Shaping a minibinder against a bacterial nuclear transport factor 2 family protein

The starting design is a helical minibinder of 88 residues that rests its second, third and fourth helices against a bacterial nuclear transport factor 2 family protein.

Target sequence: MSTQATETIKALYAAFARGDVGAVLAALDPEIEWTEAEGFPYGGTYRGPQAVLEGVFMRLGSEWEGFAAVPEEFVSENDTVVALGAYSGKYKATGKSFRAPFVHVWRLKEGKAAAFCQHTDTLLVQRALEP

Starting design: MKEKLKEIKKRMIEVYDKYVEVEKENGDEEKLEELEEEGKEILKELFKLKKKADAEDYENVFLSIIEYGAEKSGKLFDKMLNKLYGLN

The predicted pose of the binder on its target:
């Protein structure tokens, strides 16, 4: 049975898949802490929706062809939603494609995402980035 | 600075309202493109103020624009970003 937190996060992935960046940003808490894995090209923590836009979403759009983050399973408890899925895409600078599993940990606050933490197989990602 | 941010917010809301009206009436592609370009220029003005303006005042305007756009037309915001960053 799906929770409200899970439905909120599912809608966020759907918005991302259709390229509706505005809808994604609107679902983020103003003080969200968004953490990208160290071995991902945008590794670090971004605070607030505009930092996420500029530090992550715009760079994904400009540096990758067909970048996708497709969730396959959700597990939730209270305000925590864990999405399991797979990345795919082609890094423009090298022309190399990749596919890697991800685990995204979301924390919700008052119906908005207040934290995001990315876990992925960064070796697979790094192989796409290197000539 | 507060007055400039307030004016930017007002101008962007007006662009959103006009965009939705054009889509509803006839979807004139040329007029929609003009509004997309106008919105992009306003967004560019806003982004240039990020380091100059009071952080809370700036953030309130940015988030207001995002929330208004998501309610009205997420398509317009994406098109403005694409034009601003050269993503299409």
């Amino acid at each position: 049975m799906s929770t409200q937190a899970t439905e909120t996060i599912k809608a966020l992935y759907a918005a991302f898949a259709r390229g509706d960046v505005g809808a994604v940003l609107a679902a983020l808490d103003p003080e969200i802490e968004w953490t990208e894995a160290e071995g991902f090209p945008y590794g670090g923590t971004y605070r607030g929706p505009q930092a996420v836009l500029e530090g992550v979403f715009m760079r994904l759009g400009s540096e990758w062809e067909g970048f996708a983050a497709v969730p396959e399973e959700f597990v939730s408890e209270n305000d925590t939603v864990v999405a399991l899925g797979a990345y795919s895409g082609k890094y423009k600078a090298t022309g190399k494609s990749f596919r890697a599993p991800f685990v995204h940990v979301w924390r919700l606050k008052e119906g908005k995402a207040a934290a995001f933490c990315q876990h992925t197989d960064t070796l697979l990602v790094q192989r796409a980035l290197e000539p | 600075m507060k007055e400039k941010l307030k004016e930017i917010k007002k101008r962007m809301i007006e662009v959103y309202d006009k965009y939705v009206e054009v889509e509803k009436e006839n979807g004139d592609e040329e007029k929609l493109e003009e509004l997309e370009e106008e919105g992009k220029e306003i967004l560019k003005e806003l982004f240039k103020l990020k380091k100059k303006a009071d952080a809370e005042d700036y953030e309130n305007v940015f988030l207001s624009i995002i929330e208004y756009g998501a309610e009205k037309s997420g398509k317009l915001f994406d098109k403005m970003l694409n034009k601003l960053y050269g993503l299409n």

Helix 2 meets target Gln50 and Glu54, helix 3 covers target Leu25, Ala26, Pro30 and Pro49, and helix 4 stretches from target Asp20 to Met58. Nothing here is measured: all structures and outcomes come from a predictive model. Each design is compared with the parent sequence, the best so far, and residues belong to the binder unless marked as the target's.

What does Glu59Arg + Leu63Gln + Ile66Val do to helix 3? Glu59 grazes target Pro30, Leu63 lies against target Pro30 and Pro49, and Ile66 covers target Leu25 and Ala26.

Prediction: The design ranks higher and becomes the parent sequence. Arg59 forms a salt bridge with target Glu31, Gln63 hydrogen-bonds to the backbone of target Leu25, and Val66 keeps the old packing. The new polar pairings probably help, though their contributions cannot be separated.

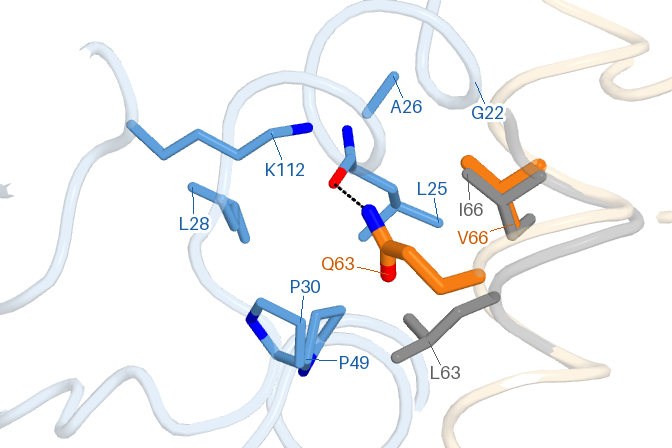
Leu63Gln and Ile66Val near target Leu25, Ala26 and Pro30, with old side chains gray, new ones orange and target residues blue. Each close-up shows one of several predicted models, with close polar atoms joined by dashes; the discussion ignores those that don't recur across predictions.

How does Gln63Phe + Leu81Phe + Leu87Val fare? Gln63 bonds to the target backbone, Leu81 in helix 4 touches target Val21 and Leu53, and Leu87 in the tail meets target Met58 and Ser62.

Prediction: It ranks far lower, with no reliable placement on the target. A phenylalanine side chain cannot supply glutamine's hydrogen bond, which may be part of the cause.

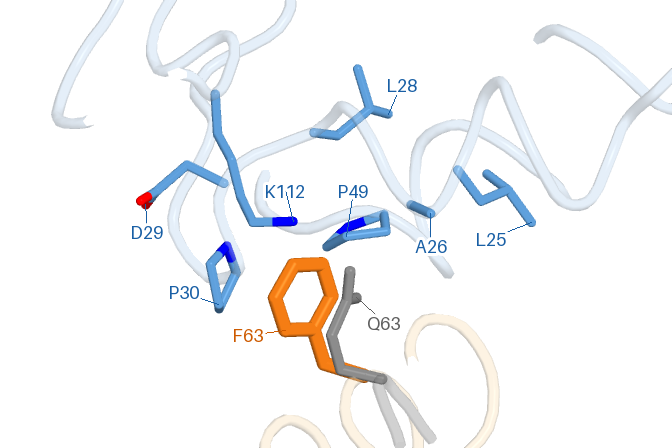
Gln63Phe near target Leu25, Leu28 and Pro30.

What follows from Phe47Leu + Tyr85Leu? Phe47 in helix 2 rests on target Gln50, while Tyr85 in helix 4 touches target Met58 and hydrogen-bonds to target Glu54.

Prediction: The modelled interface deteriorates. Leu47 shifts to target Glu54, and Leu85 retains only the methionine contact. Tyr58 also loses its bond to target Gln50, so lost hydrogen bonding is a plausible cost.

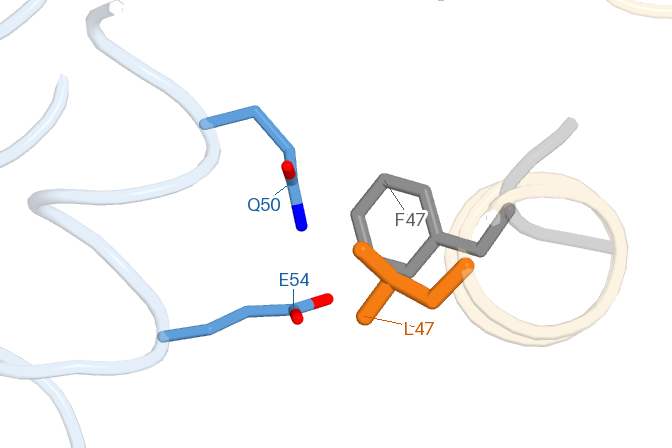
Phe47Leu beside target Gln50 and Glu54.

And Lys50Gly + Asp78Leu? Lys50 in helix 2 leans on target Gln50. Asp78 in helix 4 sits near the like charge of target Asp20 and bonds to the backbone of target Val21.

Prediction: The calculation strongly disfavors the pair and finds no dependable pose. Leucine removes the repulsion but cannot keep the hydrogen bond, and glycine may loosen helix 2.

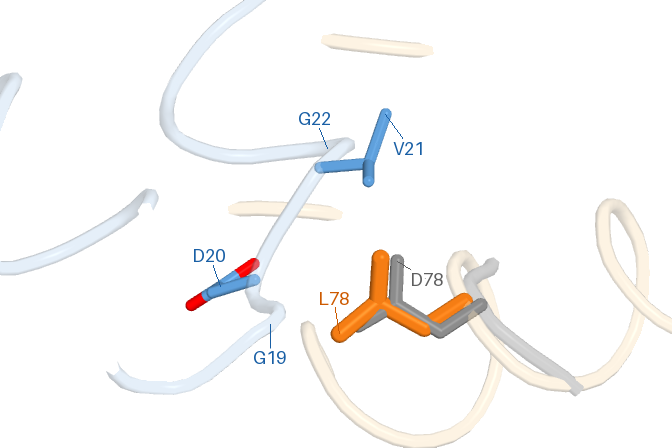
Asp78Leu, laid onto the parent's pose, near target Asp20 and Val21.

Where does Lys50Asn + Arg59Phe + Phe62Trp rank? Lys50 touches target Gln50, Arg59 pairs with target Glu31, and Phe62 in helix 3 covers target Pro49 and Gln50.

Prediction: It falls far below the parent sequence, and its placement is uncertain. Larger rings may crowd this face of helix 3, and phenylalanine cannot form a salt bridge.

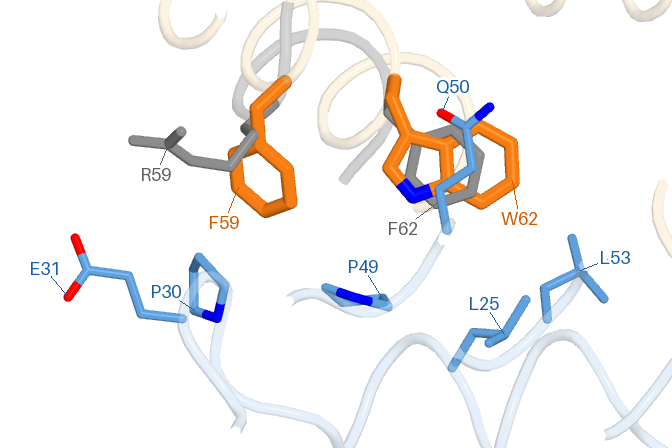
Phe62Trp and Arg59Phe near target Glu31, Pro49 and Gln50.

What happens with Gln63Gly + Ala70Leu? Gln63 contacts target Leu25 and Pro30, while Ala70, further along helix 3, just reaches target Gly22, Ala23 and Ala26.

Prediction: This is a much poorer predicted binder, without a settled pose. Glycine gives up the bonding side chain, and leucine may not fit where alanine does.

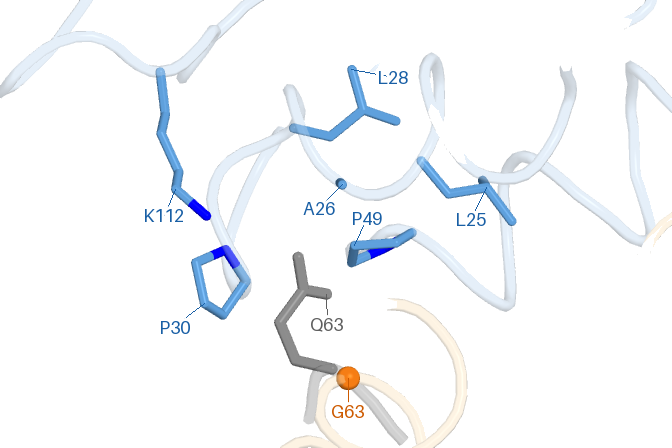
Gln63Gly near target Leu25 and Pro30.

How about Lys44Glu + Arg59Gln + Val66Ile? Lys44 has no lasting target contact, Arg59 pairs with target Glu31, and Val66 covers target Leu25 and Ala26.

Prediction: The combination is predicted to be neutral, so the parent sequence stays. Glu44 remains unengaged, Gln59 rests on target Pro30, and Ile66 packs as valine does. The salt bridge seems dispensable, pointing to Gln63 as the likelier source of the earlier gain.

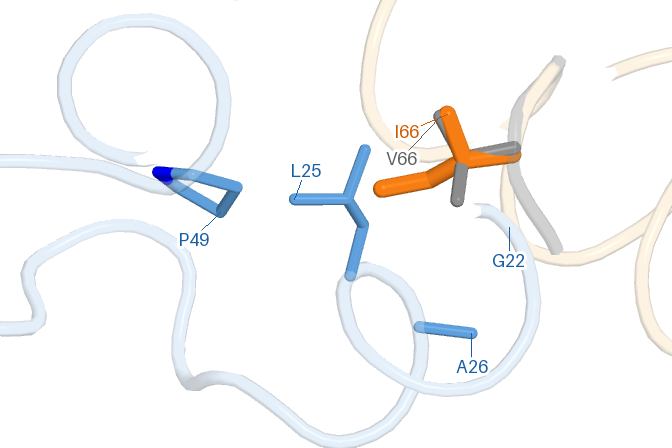
Val66Ile beside target Leu25 and Ala26.

What does Gly74Arg + Tyr85Trp do to helix 4? Gly74 skims target Asp20, and Tyr85 engages target Glu54 and Met58.

Prediction: The design ranks far lower and cannot be placed reliably. Arginine might complement the aspartate, but both replacements add bulk that may not fit, and tryptophan lacks tyrosine's hydroxyl.

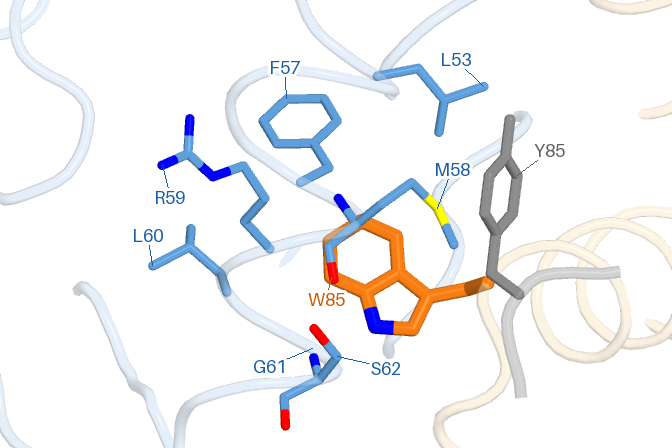
Tyr85Trp, laid onto the parent's pose, near target Leu53 and Met58.

How does Arg59Ile + Val66Phe compare? The arginine pairs with target Glu31, and the valine sits against target Leu25 and Ala26.

Prediction: It is strongly disfavored by the calculation, with no trustworthy pose. Since losing the salt bridge is tolerated in an earlier design, crowding by Phe66 is a reasonable suspect, though Ile59 may contribute.

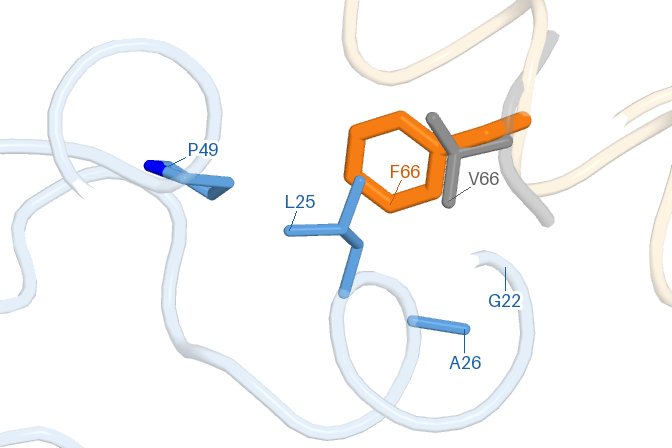
Val66Phe near target Leu25, Ala26 and Pro49.

What comes of Phe47Ile + Tyr58Trp + Gln63Met? Phe47 touches target Gln50, Tyr58 in helix 3 hydrogen-bonds to it, and Gln63 bonds to target Leu25.

Prediction: The set is predicted to be highly deleterious, leaving the docking unresolved. Removing the groups that make both hydrogen bonds may explain this.

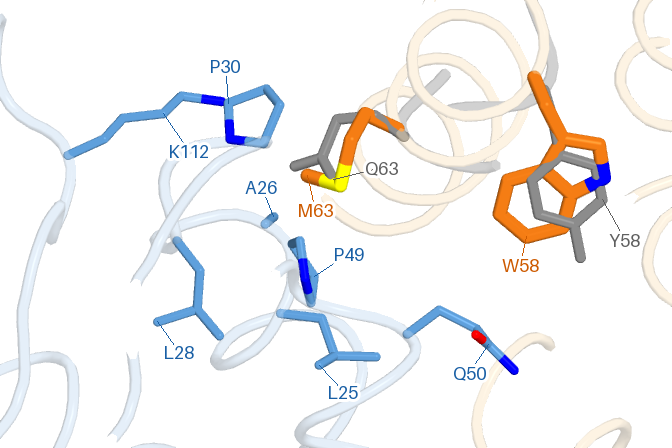
Gln63Met and Tyr58Trp near target Leu25, Pro30 and Gln50.

What about Phe47Lys + Glu56Lys? Phe47 lies on target Gln50, and Glu56 in helix 3 has no regular target partner.

Prediction: The modelled interface improves, and both mutations enter the parent sequence. Lys47 forms a salt bridge with target Glu54, and Lys56 touches target Glu31. Positive charge probably suits these acidic sites, even though Arg59 now approaches target Arg47.

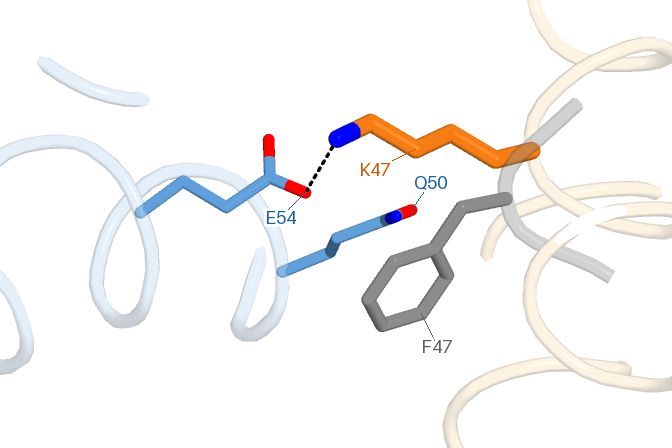
Phe47Lys beside target Gln50 and Glu54.

Where does Leu46Tyr + Asp78Asn land? Leu46 in helix 2 makes no consistent target contact, and Asp78, now without its backbone bond, remains near target Asp20.

Prediction: It is a better predicted binder and becomes the parent sequence. Asn78 hydrogen-bonds to target Asp20 and the backbone of target Val21 and Gly22, while Tyr46 only brushes target Gln50. Trading repulsion for a neutral amide's bonds is the likely benefit, although neither mutation is tested alone.

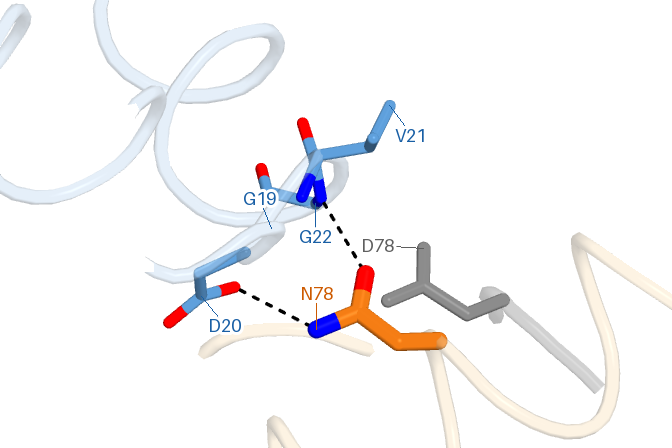
Asp78Asn beside target Asp20, Val21 and Gly22.

What is the effect of Lys48Ala + Leu76Phe? These residues, in helices 2 and 4, have no persistent contact with the target.

Prediction: The design ranks far lower. Neither replacement engages the target, yet Lys56 leaves target Glu31 and Asn78 stops packing against target Asp20. The contacts do not readily explain so large a drop.

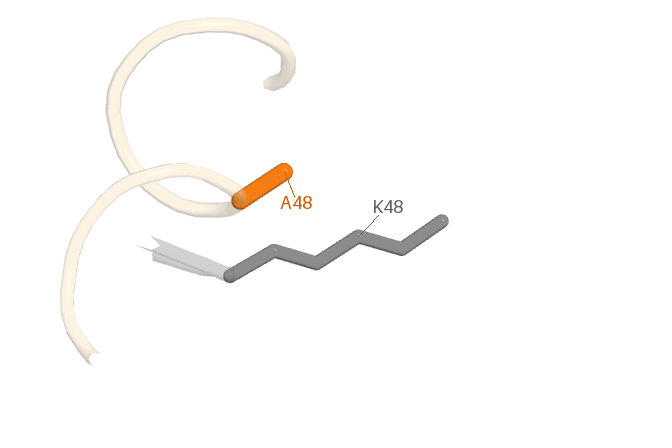
Lys48Ala, with no target residue near enough to draw.

How does Tyr58Trp + Tyr85Val + Leu87Ile perform? Tyr58 bonds to target Gln50, Tyr85 spans target Leu53, Glu54 and Met58, and Leu87 touches that same methionine.

Prediction: The modelled interface deteriorates sharply. Trp58 and Ile87 disengage, Val85 reaches only target Met58, and the Lys47 salt bridge disappears. Tyrosine's combination of reach and hydroxyl probably matters here.

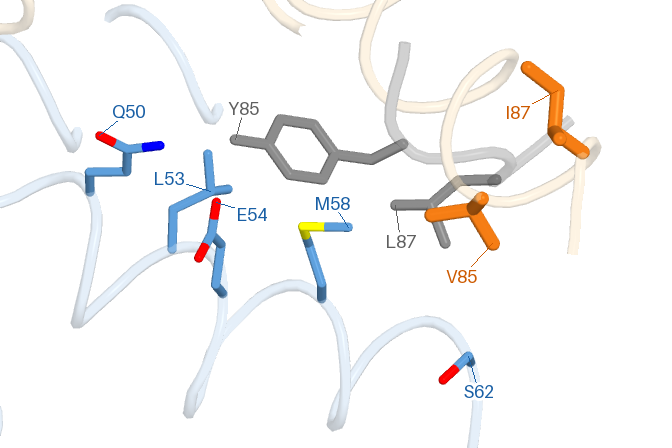
Tyr85Val and Leu87Ile near target Leu53, Glu54 and Met58.

What if Tyr46Leu + Lys47Phe restores two starting residues? Tyr46 grazes target Gln50, and Lys47 pairs with target Glu54.

Prediction: The calculation strongly disfavors the reversion. Leu46 loses touch with the target, and Phe47 returns to target Gln50. Its packing appears to be a poor substitute for the salt bridge.

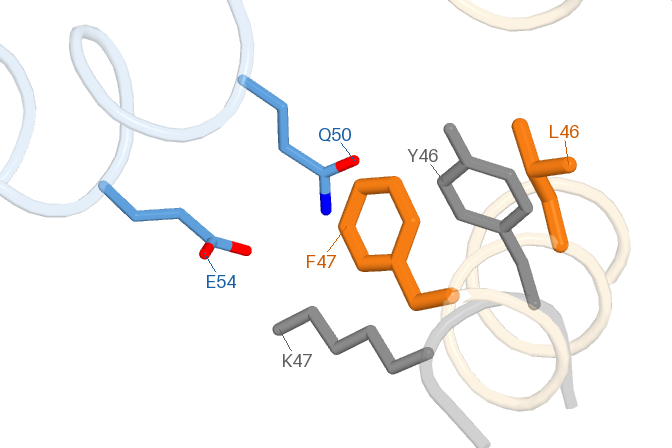
Lys47Phe and Tyr46Leu near target Gln50 and Glu54.

And Lys47Asn + Arg59Lys + Gln63Ile? Lys47 and Arg59 pair with target Glu54 and Glu31 respectively, while Gln63 now bonds to the backbone of target Leu25 and Leu28.

Prediction: A much poorer predicted binder results. Asn47 bonds to target Gln50, Lys59 hardly reaches target Glu31, and Ile63 merely rests on target Pro30. Losing the salt bridges and backbone bonds together is the probable cause.

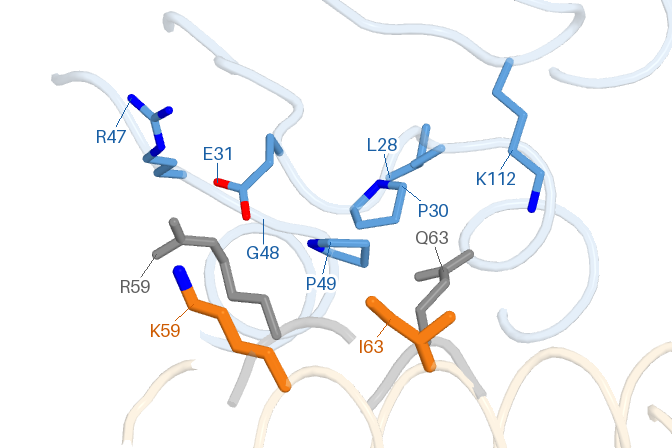
Gln63Ile and Arg59Lys near target Leu28, Pro30 and Glu31.

What does Glu14Asp + Tyr58Ser change? Glu14 in helix 1 has no stable target contact, and Tyr58 bonds to target Gln50.

Prediction: It ranks lower. Neither new residue holds a target contact, serine presumably being too short. Tyr46 and Lys50 bond to target Gln50 instead, apparently without fully compensating.

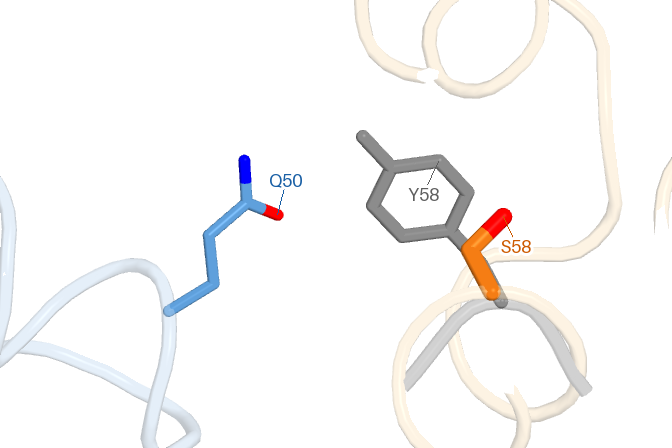
Tyr58Ser near target Gln50.

How does Glu67Asp + Phe77Tyr + Leu87Gly turn out? Glu67 in helix 3 touches target Ala26 and forms a salt bridge with target Lys112. Phe77 in helix 4 covers target Gly22, and Leu87 meets target Met58.

Prediction: The mutations are predicted to be strongly deleterious, and all three positions disengage. Aspartate may fall short of the lysine, the added hydroxyl may disturb close packing, and glycine offers no side chain.

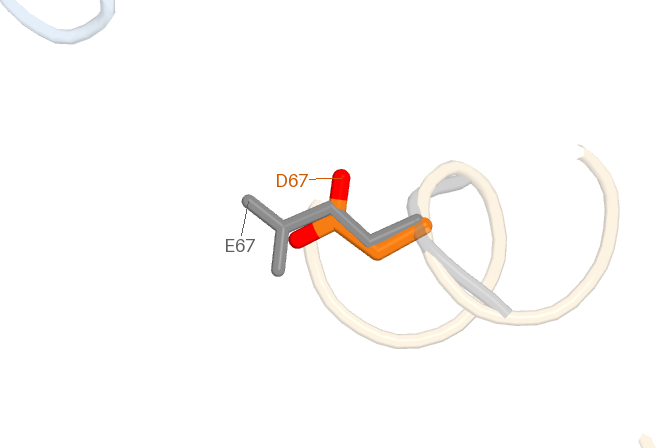
Glu67Asp, with the old binder laid onto the new pose and no target residue near enough to draw.

What results from Val15Ala + Phe77Leu? Val15 in helix 1 has no regular target partner, and Phe77 lies over target Gly22.

Prediction: The ranking is about the same, and the parent sequence stays. Ala15 remains unengaged and Leu77 still covers target Gly22, suggesting that this contact does not need a ring.

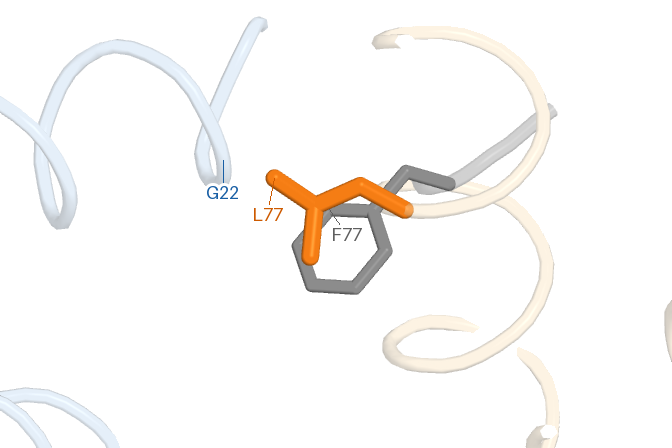
Phe77Leu beside target Gly22.

The best design overall carries Leu46Tyr + Phe47Lys + Glu56Lys + Glu59Arg + Leu63Gln + Ile66Val + Asp78Asn. It ranks far higher than the start, and its interface is confidently predicted.

Final design: MKEKLKEIKKRMIEVYDKYVEVEKENGDEEKLEELEEEGKEILKEYKKLKKKADAKDYRNVFQSIVEYGAEKSGKLFNKMLNKLYGLN

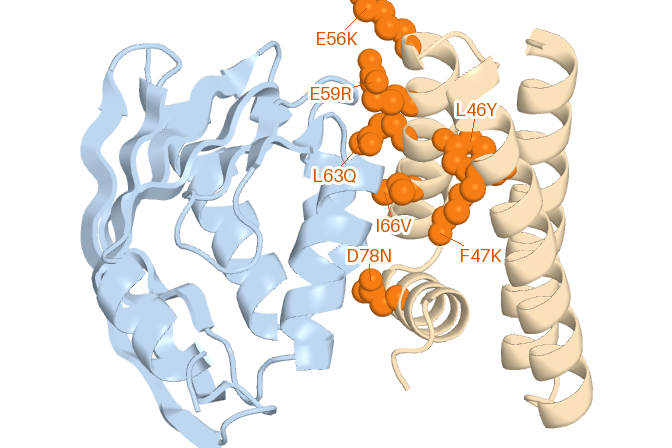
The final complex, with the target pale blue, the binder pale orange and side chains that differ from the start as orange spheres.

For this target, the predictions favor neutral amides that bond to exposed backbone: Gln63 at target Leu25 and Leu28, and Asn78 at target Val21 and Gly22. They favor Tyr58 and Tyr85 for reaching target Gln50 and Glu54. They also favor complementary charges, with Lys47 facing target Glu54, Lys56 near target Glu31 and Glu67 facing target Lys112, while position 59 accepts arginine or glutamine. Nonpolar packing comes from Phe62, Leu87, valine or isoleucine at 66, and phenylalanine or leucine at 77.

Because the mutations come in groups, these preferences are inferences. Within that limit, the predictions argue against an acid beside target Asp20, nonpolar replacements for the two amides, shorter side chains at 58, 67 and 85, and much added bulk at 62, 66, 70 or 74.